Changing a nanobody at the edge of a methyltransferase strand

The target, an S-adenosylmethionine-dependent methyltransferase domain-containing protein from Alphaproteobacteria: MKEKKFDIVICDPPAFAPSKQALGSGLRAYEKLAKMSVELVEEGGVLVLCSCSHAASLSKFREACIKGVSHGGRRSSIIFTGFAGPDHPVHPMLSENGYLKSLFFSL

The starting nanobody: QVQLVESGGGLVQPGGSLRLSCAASRSLSEFYEGGWYRQAPGKERESVASHFGEYIVAYADSVKGRFTISRDNAKNTVYLQMNSLKPEDTAVYYCTTTLEETRETSWGQGTQVTVSS

Predicted complex (target, then binder):
């Protein structure tokens, strides 16, 4: 049977790394989420991975997501880095409860 | 083994909105996937939108920005909010779920959506 795949997959999890103490486990959670999510993306499609974790810097979040996509067996390019998903931009005043970031992968 | 009851279809003008509901007989936490397919006359069924657990949503390119899938875990219900409807969206919409444990997929009976002047 053919596996169901989508042109656009968006992952908007809760804060996996709410503190420095949770950073390691949080990054592994982002990696696992990325690995599982790439299976859902059609060839040439887009995967959007979001984070609102204060303790996970953009560079650490990006590293975890790249590892996950690679472990999922897909080649990818990051085509956009932003503070919100494409349909719900985040106002800077609304981000004071968390640091919002997103990565758009072209697969 | 999973019963799915869709509602919310109907006749609407272009540019209008509808919200489809799909009530499941089991807790949504038991599903690997829940979502919506549609089938227009003379066409193959196509996936429209799905959720995978609580954090992952997926859309076909043809509906991006116009349709939003959501869920209410307390009511075991999956929703499809359809905005900016076009005549091309005219179809029977089916709710589907896939059980986590068995990977078996269940289908509802379908609900008609007609976008016409």
């Amino acid at each position: 049977m053919k596996e169901k795949k989508f042109d656009i997959v968006i992952c908007d999890p809760p804060a996996f790394a709410p503190s420095k103490q949770a950073l390691g486990s949080g990054l592994r959670a982002y990696e696992k989420l990325a690995k599982m999510s790439v299976e859902l993306v059609e060839e040439g499609g887009v995967l959007v991975l979001c984070s609102c974790s204060h303790a996970a810097s953009l560079s650490k979040f990006r590293e975890a997501c790249i590892k996950g996509v690679s472990h999922g067996g897909r080649r990818s390019s990051i085509i956009f880095t932003g503070f919100a998903g494409p349909d719900h931009p985040v106002h800077p005043m609304l981000s004071e409860n968390g640091y919002l970031k997103s990565l758009f992968f072209s697969l | 083994q999973v019963q799915l009851v869709e509602s919310g279809g109907g006749l609407v003008q272009p540019g209008g909105s509808l919200r489809l509901s799909c009530a499941a007989s089991r807790s949504l936490s038991e599903f690997y996937e829940g979502g919506w397919y549609r089938q227009a006359p003379g066409k193959e069924r196509e996936s429209v939108a799905s959720h995978f657990g609580e954090y992952i949503v997926a859309y076909a390119d043809s509906v991006k920005g116009r349709f939003t899938i959501s869920r209410d875990n307390a009511k075991n219900t999956v929703y499809l909010q359809m905005n900016s409807l076009k005549p091309e969206d005219t179809a029977v919409y089916y709710c589907t779920t896939t059980l986590e444990e068995t990977r078996e997929t269940s289908w509802g009976q379908g609900t008609q959506v007609t976008v016409s002047s």

The site centres on the target strand from D7 to C11, flanked by loops carrying K4, F6 and D12 to F16, with helix residues L33 and L40 nearby. The binder's CDR2 runs alongside, making backbone hydrogen bonds. Residues are numbered sequentially along each chain, not by an antibody scheme.

Nothing here is measured: every structure and outcome is a prediction. Each step changes the incumbent, the best binder so far, and is compared with it.

How does predicted binding shift, if at all, with F52V+V57Y? It shifts sharply downward. In the incumbent's CDR2, F52 rests against target F6 and L40, while V57 touches target I10 and bonds to its backbone. The variant has no reliable placement, so the cause is a guess: valine may leave a gap, or tyrosine may crowd the strand.

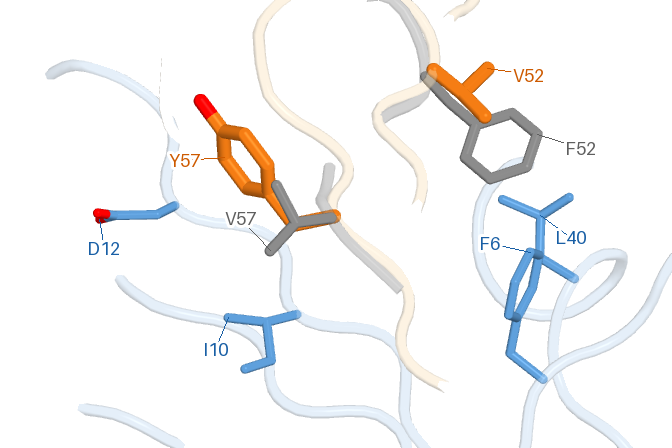
F52V+V57Y near target F6, I10, D12 and L40, with old side chains gray, new ones orange and target residues blue. These views use one predicted model apiece and draw its polar contacts as dashes; only those that persist from model to model count as bonds in the text.

How does Y55M+A58S compare with the incumbent in predicted affinity? It falls far short. Binder Y55 covers target P13, P14 and F16, and A58 nestles against target F6 and V9. No convincing complex emerges. Methionine lacks the flat ring that suits prolines, and serine brings a hydroxyl to an oily spot; either could matter.

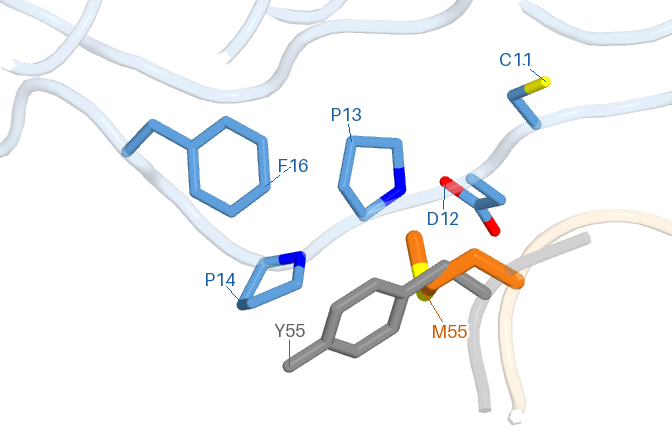
Y55M overlaid on the incumbent's pose, near target P13, P14 and F16.

What would you anticipate from Y32T+I56V? A steep decline in modelled binding. Y32, in CDR1, only grazes target L40, whereas I56 sits against target C11 and L33. The variant's position is uncertain. Shortening I56 may loosen that hydrophobic fit, though Y32 could also be supporting its own loop.

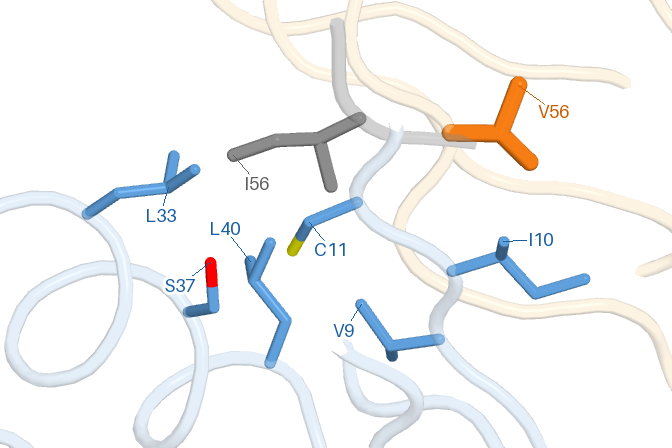
I56V overlaid on the incumbent's pose, near target C11, L33 and L40.

Is predicted binding better after F52W+A58W, or not? It is much worse. Both original residues lean on target F6, and the variant finds no dependable way to dock. Two tryptophans probably overfill this region, especially where only alanine's methyl group stood.

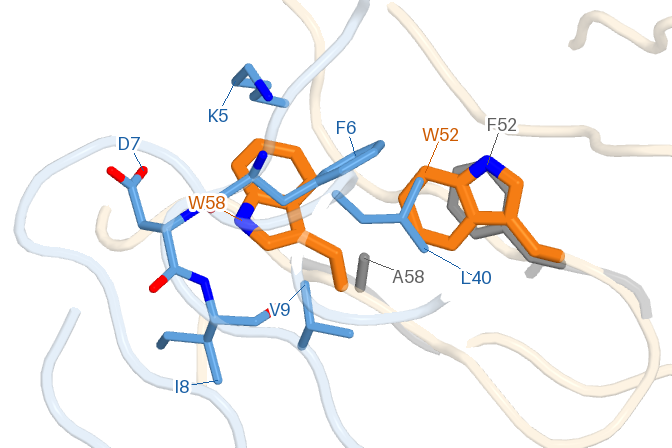
F52W+A58W overlaid on the incumbent's pose, near target F6, V9 and L40.

Is F31M+V57T a predicted improvement or a regression? A large regression. F31, in CDR1, has no lasting contact with the target, and threonine keeps roughly the shape of V57 beside target I10. The old contacts do not explain the drop, and the new arrangement is too uncertain to read.

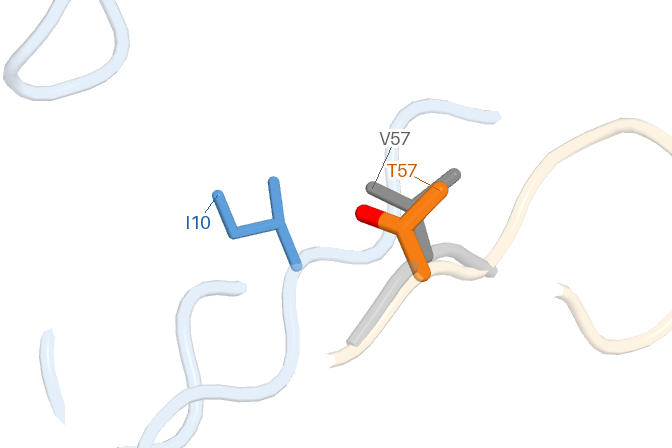
V57T overlaid on the incumbent's pose, near target I10.

After Y32N+Y55D, how well is the binder expected to bind? Probably far less well, and it has no settled position. Aspartate replaces the ring over the target's prolines with a negative charge near target D12, a plausible mismatch. Binder Y32's faint contact with target L40 is also at stake.

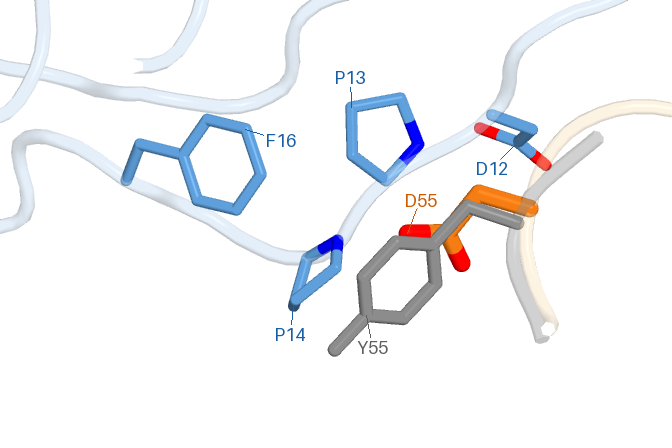
Y55D overlaid on the incumbent's pose, near target D12, P13, P14 and F16.

Which way does Y55V+V57M move computed binding? A long way down. Valine is hydrophobic but probably too short to span target P13, P14 and F16 as tyrosine does. Methionine also removes the branching near the backbone that suits a strand residue beside target I10. Without a credible complex, both explanations stay tentative.

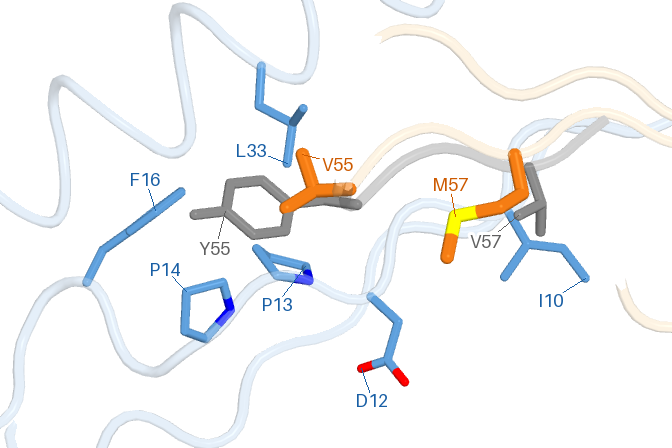
Y55V+V57M near target I10, P13, P14 and F16.

How does E54T+Y59F compare in predicted affinity? It outperforms the incumbent, and both CDR2 changes are carried forward. Binder Y59 bonds to the backbone of target I8 and touches I10; F59 gives up the I10 contact but bonds to the backbones of both D7 and I8. Binder Y55 gains contact with target D12. Position 54 makes no steady contact either way. Fuller strand pairing may help, though neither change is tested alone.

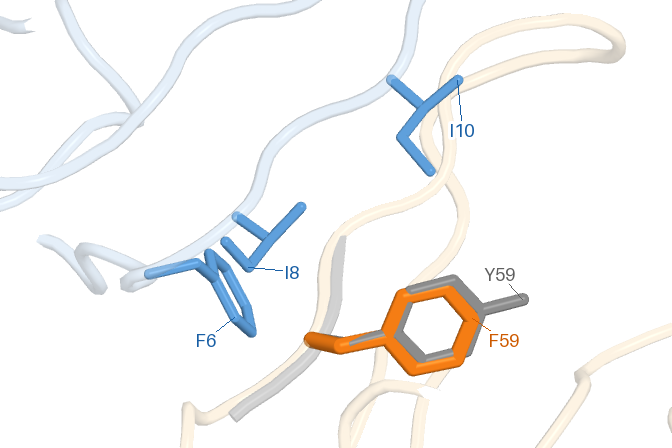
Y59F near target F6, I8 and I10.

If you tried F52G+V57R, what would you expect? A severe decline in predicted binding, with no trustworthy docking. Glycine removes the whole side chain that meets target F6 and L40, and arginine puts a long, charged one beside hydrophobic target I10. Both seem ill suited to this surface.

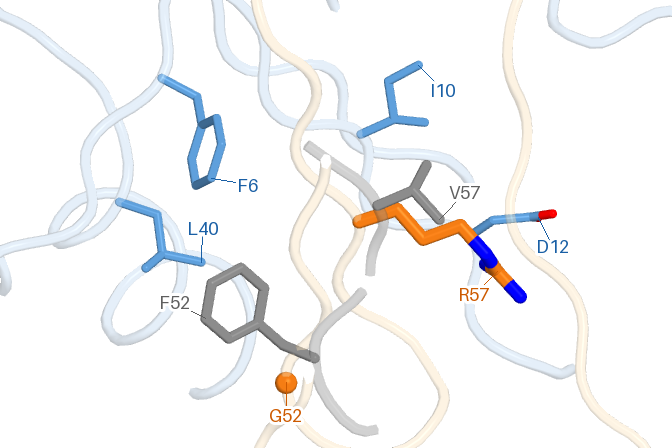
F52G+V57R near target F6, I10, D12 and L40.

Does Y55T+A58V make modelled binding better? No, far worse, and the placement is unresolved. The incumbent's Y55 now reaches target D12, P13, P14, F16 and L33, an area threonine is unlikely to cover. Valine may also be too wide for A58's place against target F6 and V9.

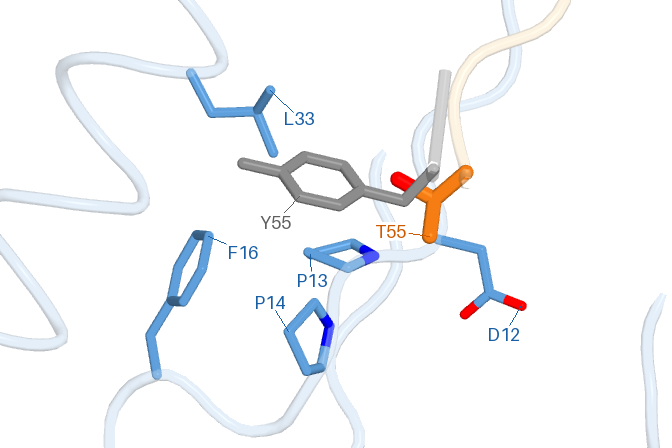
Y55T overlaid on the incumbent's pose, near target P13, P14, F16 and L33.

In predicted binding, is G34I+V57T a gain or a loss? A gain, and this variant becomes the incumbent. T57 keeps the backbone bond to target I10 but no longer packs against it. Binder framework residue S47 picks up target F6, while Y55 loses its packing on target D12. Position 34, in CDR1, stays clear of the target, so isoleucine might act by steadying the nanobody. V57T fared badly alongside F31M, so its companions evidently matter.

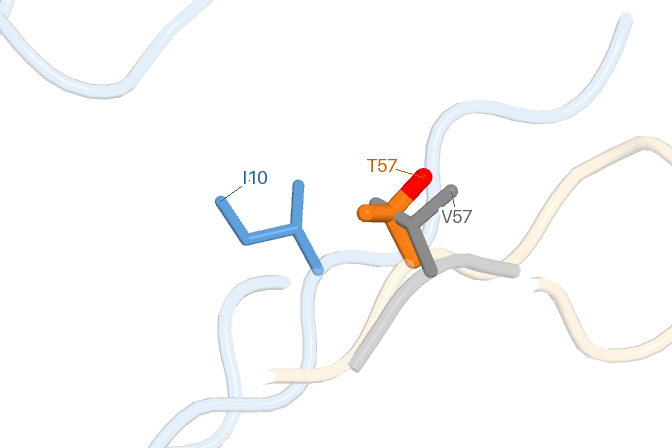
V57T near target I10.

How well should the binder bind after F59L+T96R? It is predicted to do about as well as before, so the incumbent stays. L59 preserves the backbone bonds to target D7 and I8 and adds contact with target M93. In CDR3, R96 touches target K4, which T96 does not steadily do, but brings like charges together. Added packing and repulsion may cancel.

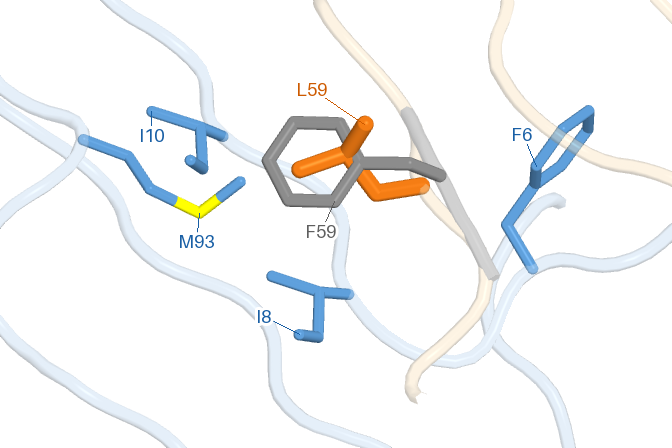
F59L near target F6, I8, I10 and M93.

How does computed binding respond to F52L+Y55N+A58G+F59A? It drops steeply. All four CDR2 side chains shrink, at positions that meet target F6, V9, L40, the proline loop and the strand's backbone. The variant cannot be placed with confidence, plausibly because so much hydrophobic surface disappears at once.

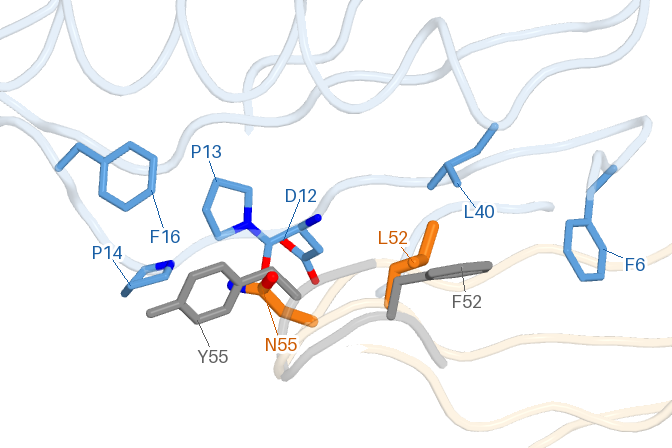
F52L+Y55N overlaid on the incumbent's pose, near target F6, P13, P14, F16 and L40.

Where does E33W+F52H+F59S+T105A stand in predicted affinity? Far below the incumbent, with no clear binding arrangement. Tryptophan cannot form the salt bridge that E33, in CDR1, makes with target K4. Histidine is more polar against target F6 and L40, and serine may support the pairing at target D7 and I8 less well. T105, in CDR3, only brushes target K4. The loss cannot be pinned on one change.

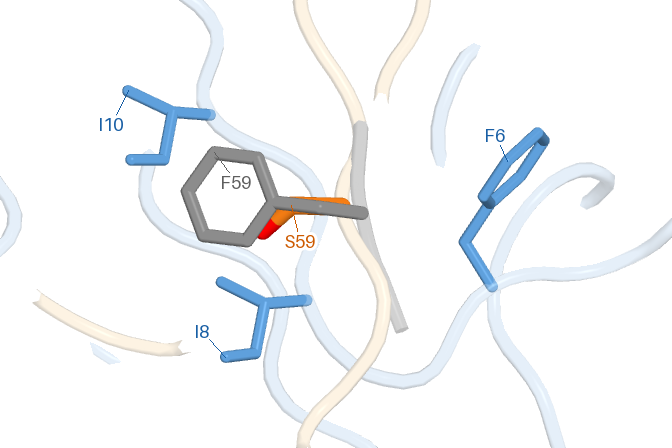
F59S near target F6, I8 and I10.

What outcome would you anticipate for E33D+E100R+E101D+T102S? An improvement in predicted binding, and all four changes join the incumbent. The shorter D33 retains both the packing and the salt bridge with target K4. The three CDR3 positions have no steady target contact before or after, so these contacts leave the gain unexplained.

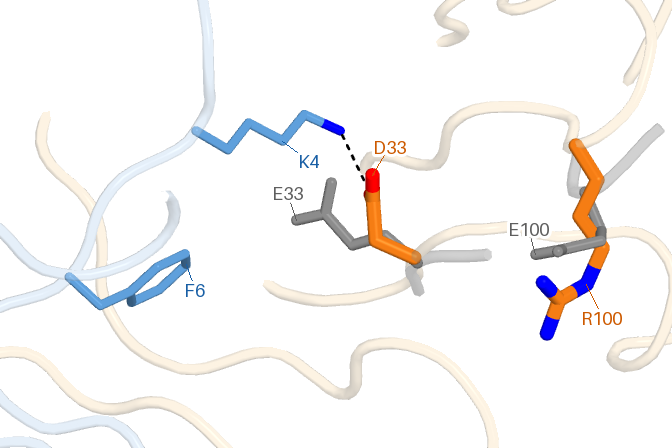
E33D+E100R near target K4 and F6.

Is modelled binding better after E30S+L99D? No, essentially unchanged, and neither change is kept. Position 30 in CDR1 and position 99 in CDR3 make no persistent contact in either version, which may be why they tolerate such different chemistry.

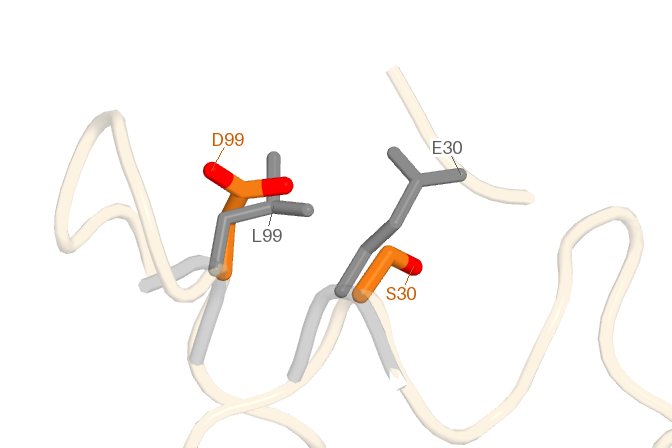
E30S+L99D, with no target residue close enough to be drawn.

Is F52R+T57P+A58V+F59W a predicted advance or a setback? A major setback, leaving the docking in doubt. Proline lacks the backbone hydrogen used in strand pairing, which threatens the bond to target I10. Arginine brings charge to target F6 and L40, and the larger residues at binder 58 and 59 may crowd the strand.

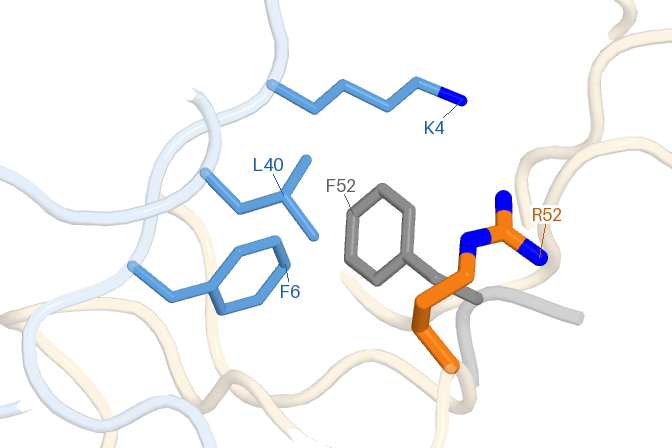
F52R overlaid on the incumbent's pose, near target K4, F6 and L40.

After S50I+Y55F, how well does the binder hold on? The prediction is less well than before, so both CDR2 changes are dropped. I50 touches target F6, as serine does. F55 keeps the backbone bond to target D12 and contacts with D12, P13, P14 and L33, but loses F16. Binder framework residue Y37 gains a hydrogen bond to the backbone of target E3. The lost reach to F16 may be costly, or the bulkier I50 may fit poorly.

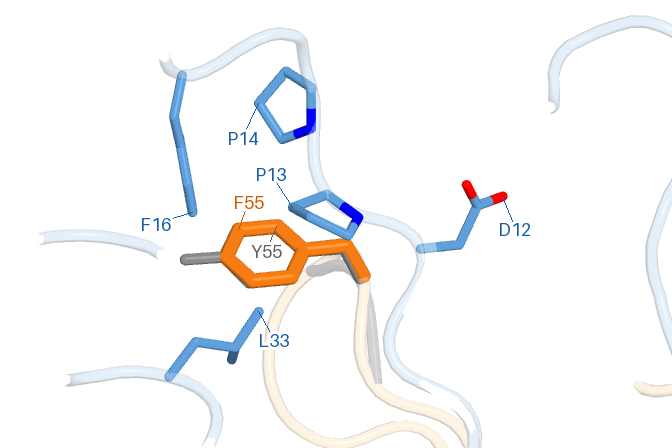
Y55F near target D12, P13, P14, F16 and L33.

The best design overall carries E33D+G34I+E54T+V57T+Y59F+E100R+E101D+T102S. Its predicted binding is far better than the starting nanobody's, with moderate confidence in the interface.

Its sequence: QVQLVESGGGLVQPGGSLRLSCAASRSLSEFYDIGWYRQAPGKERESVASHFGTYITAFADSVKGRFTISRDNAKNTVYLQMNSLKPEDTAVYYCTTTLRDSRETSWGQGTQVTVSS

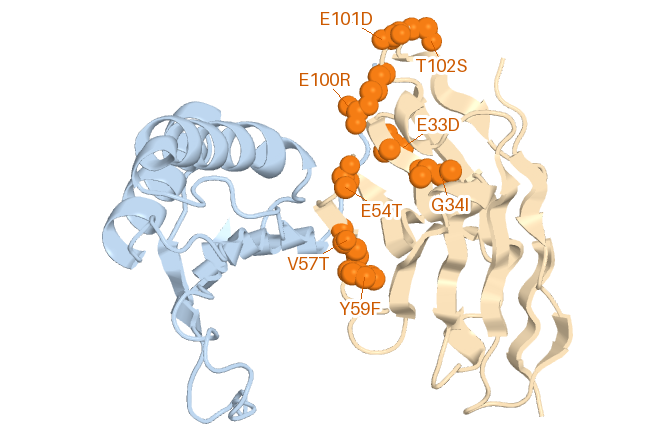
The final complex, with the target pale blue, the binder pale orange and side chains that differ from the start as orange spheres.

Against this target, the predictions favor a CDR2 that pairs like an extra strand, with binder positions 55, 57 and 59 bonding to the backbones of target D12, I10, and D7 and I8, respectively. Position 57 does best with a compact, branched residue, valine or threonine. Position 59 accommodates phenylalanine and apparently leucine. Framework D61 and K64 extend the contact along target D7 and I8.

Around that pairing, the best designs keep binder F52 against target F6 and L40, I56 against C11 and L33, a small A58 against F6 and V9, and Y55 across the proline loop. Binder Y37, S47 and S50 also surround target F6. Target K4 is well served by an acidic residue at binder 33, with hydrogen bonds from T96 and T98 in the final model.

The predictions argue against stripping the rings from binder 52 and 55, enlarging 58, or putting proline or long side chains at 57, and positive charge beside target K4 shows no net benefit. Because the changes always come in groups, these preferences are inferences from combinations.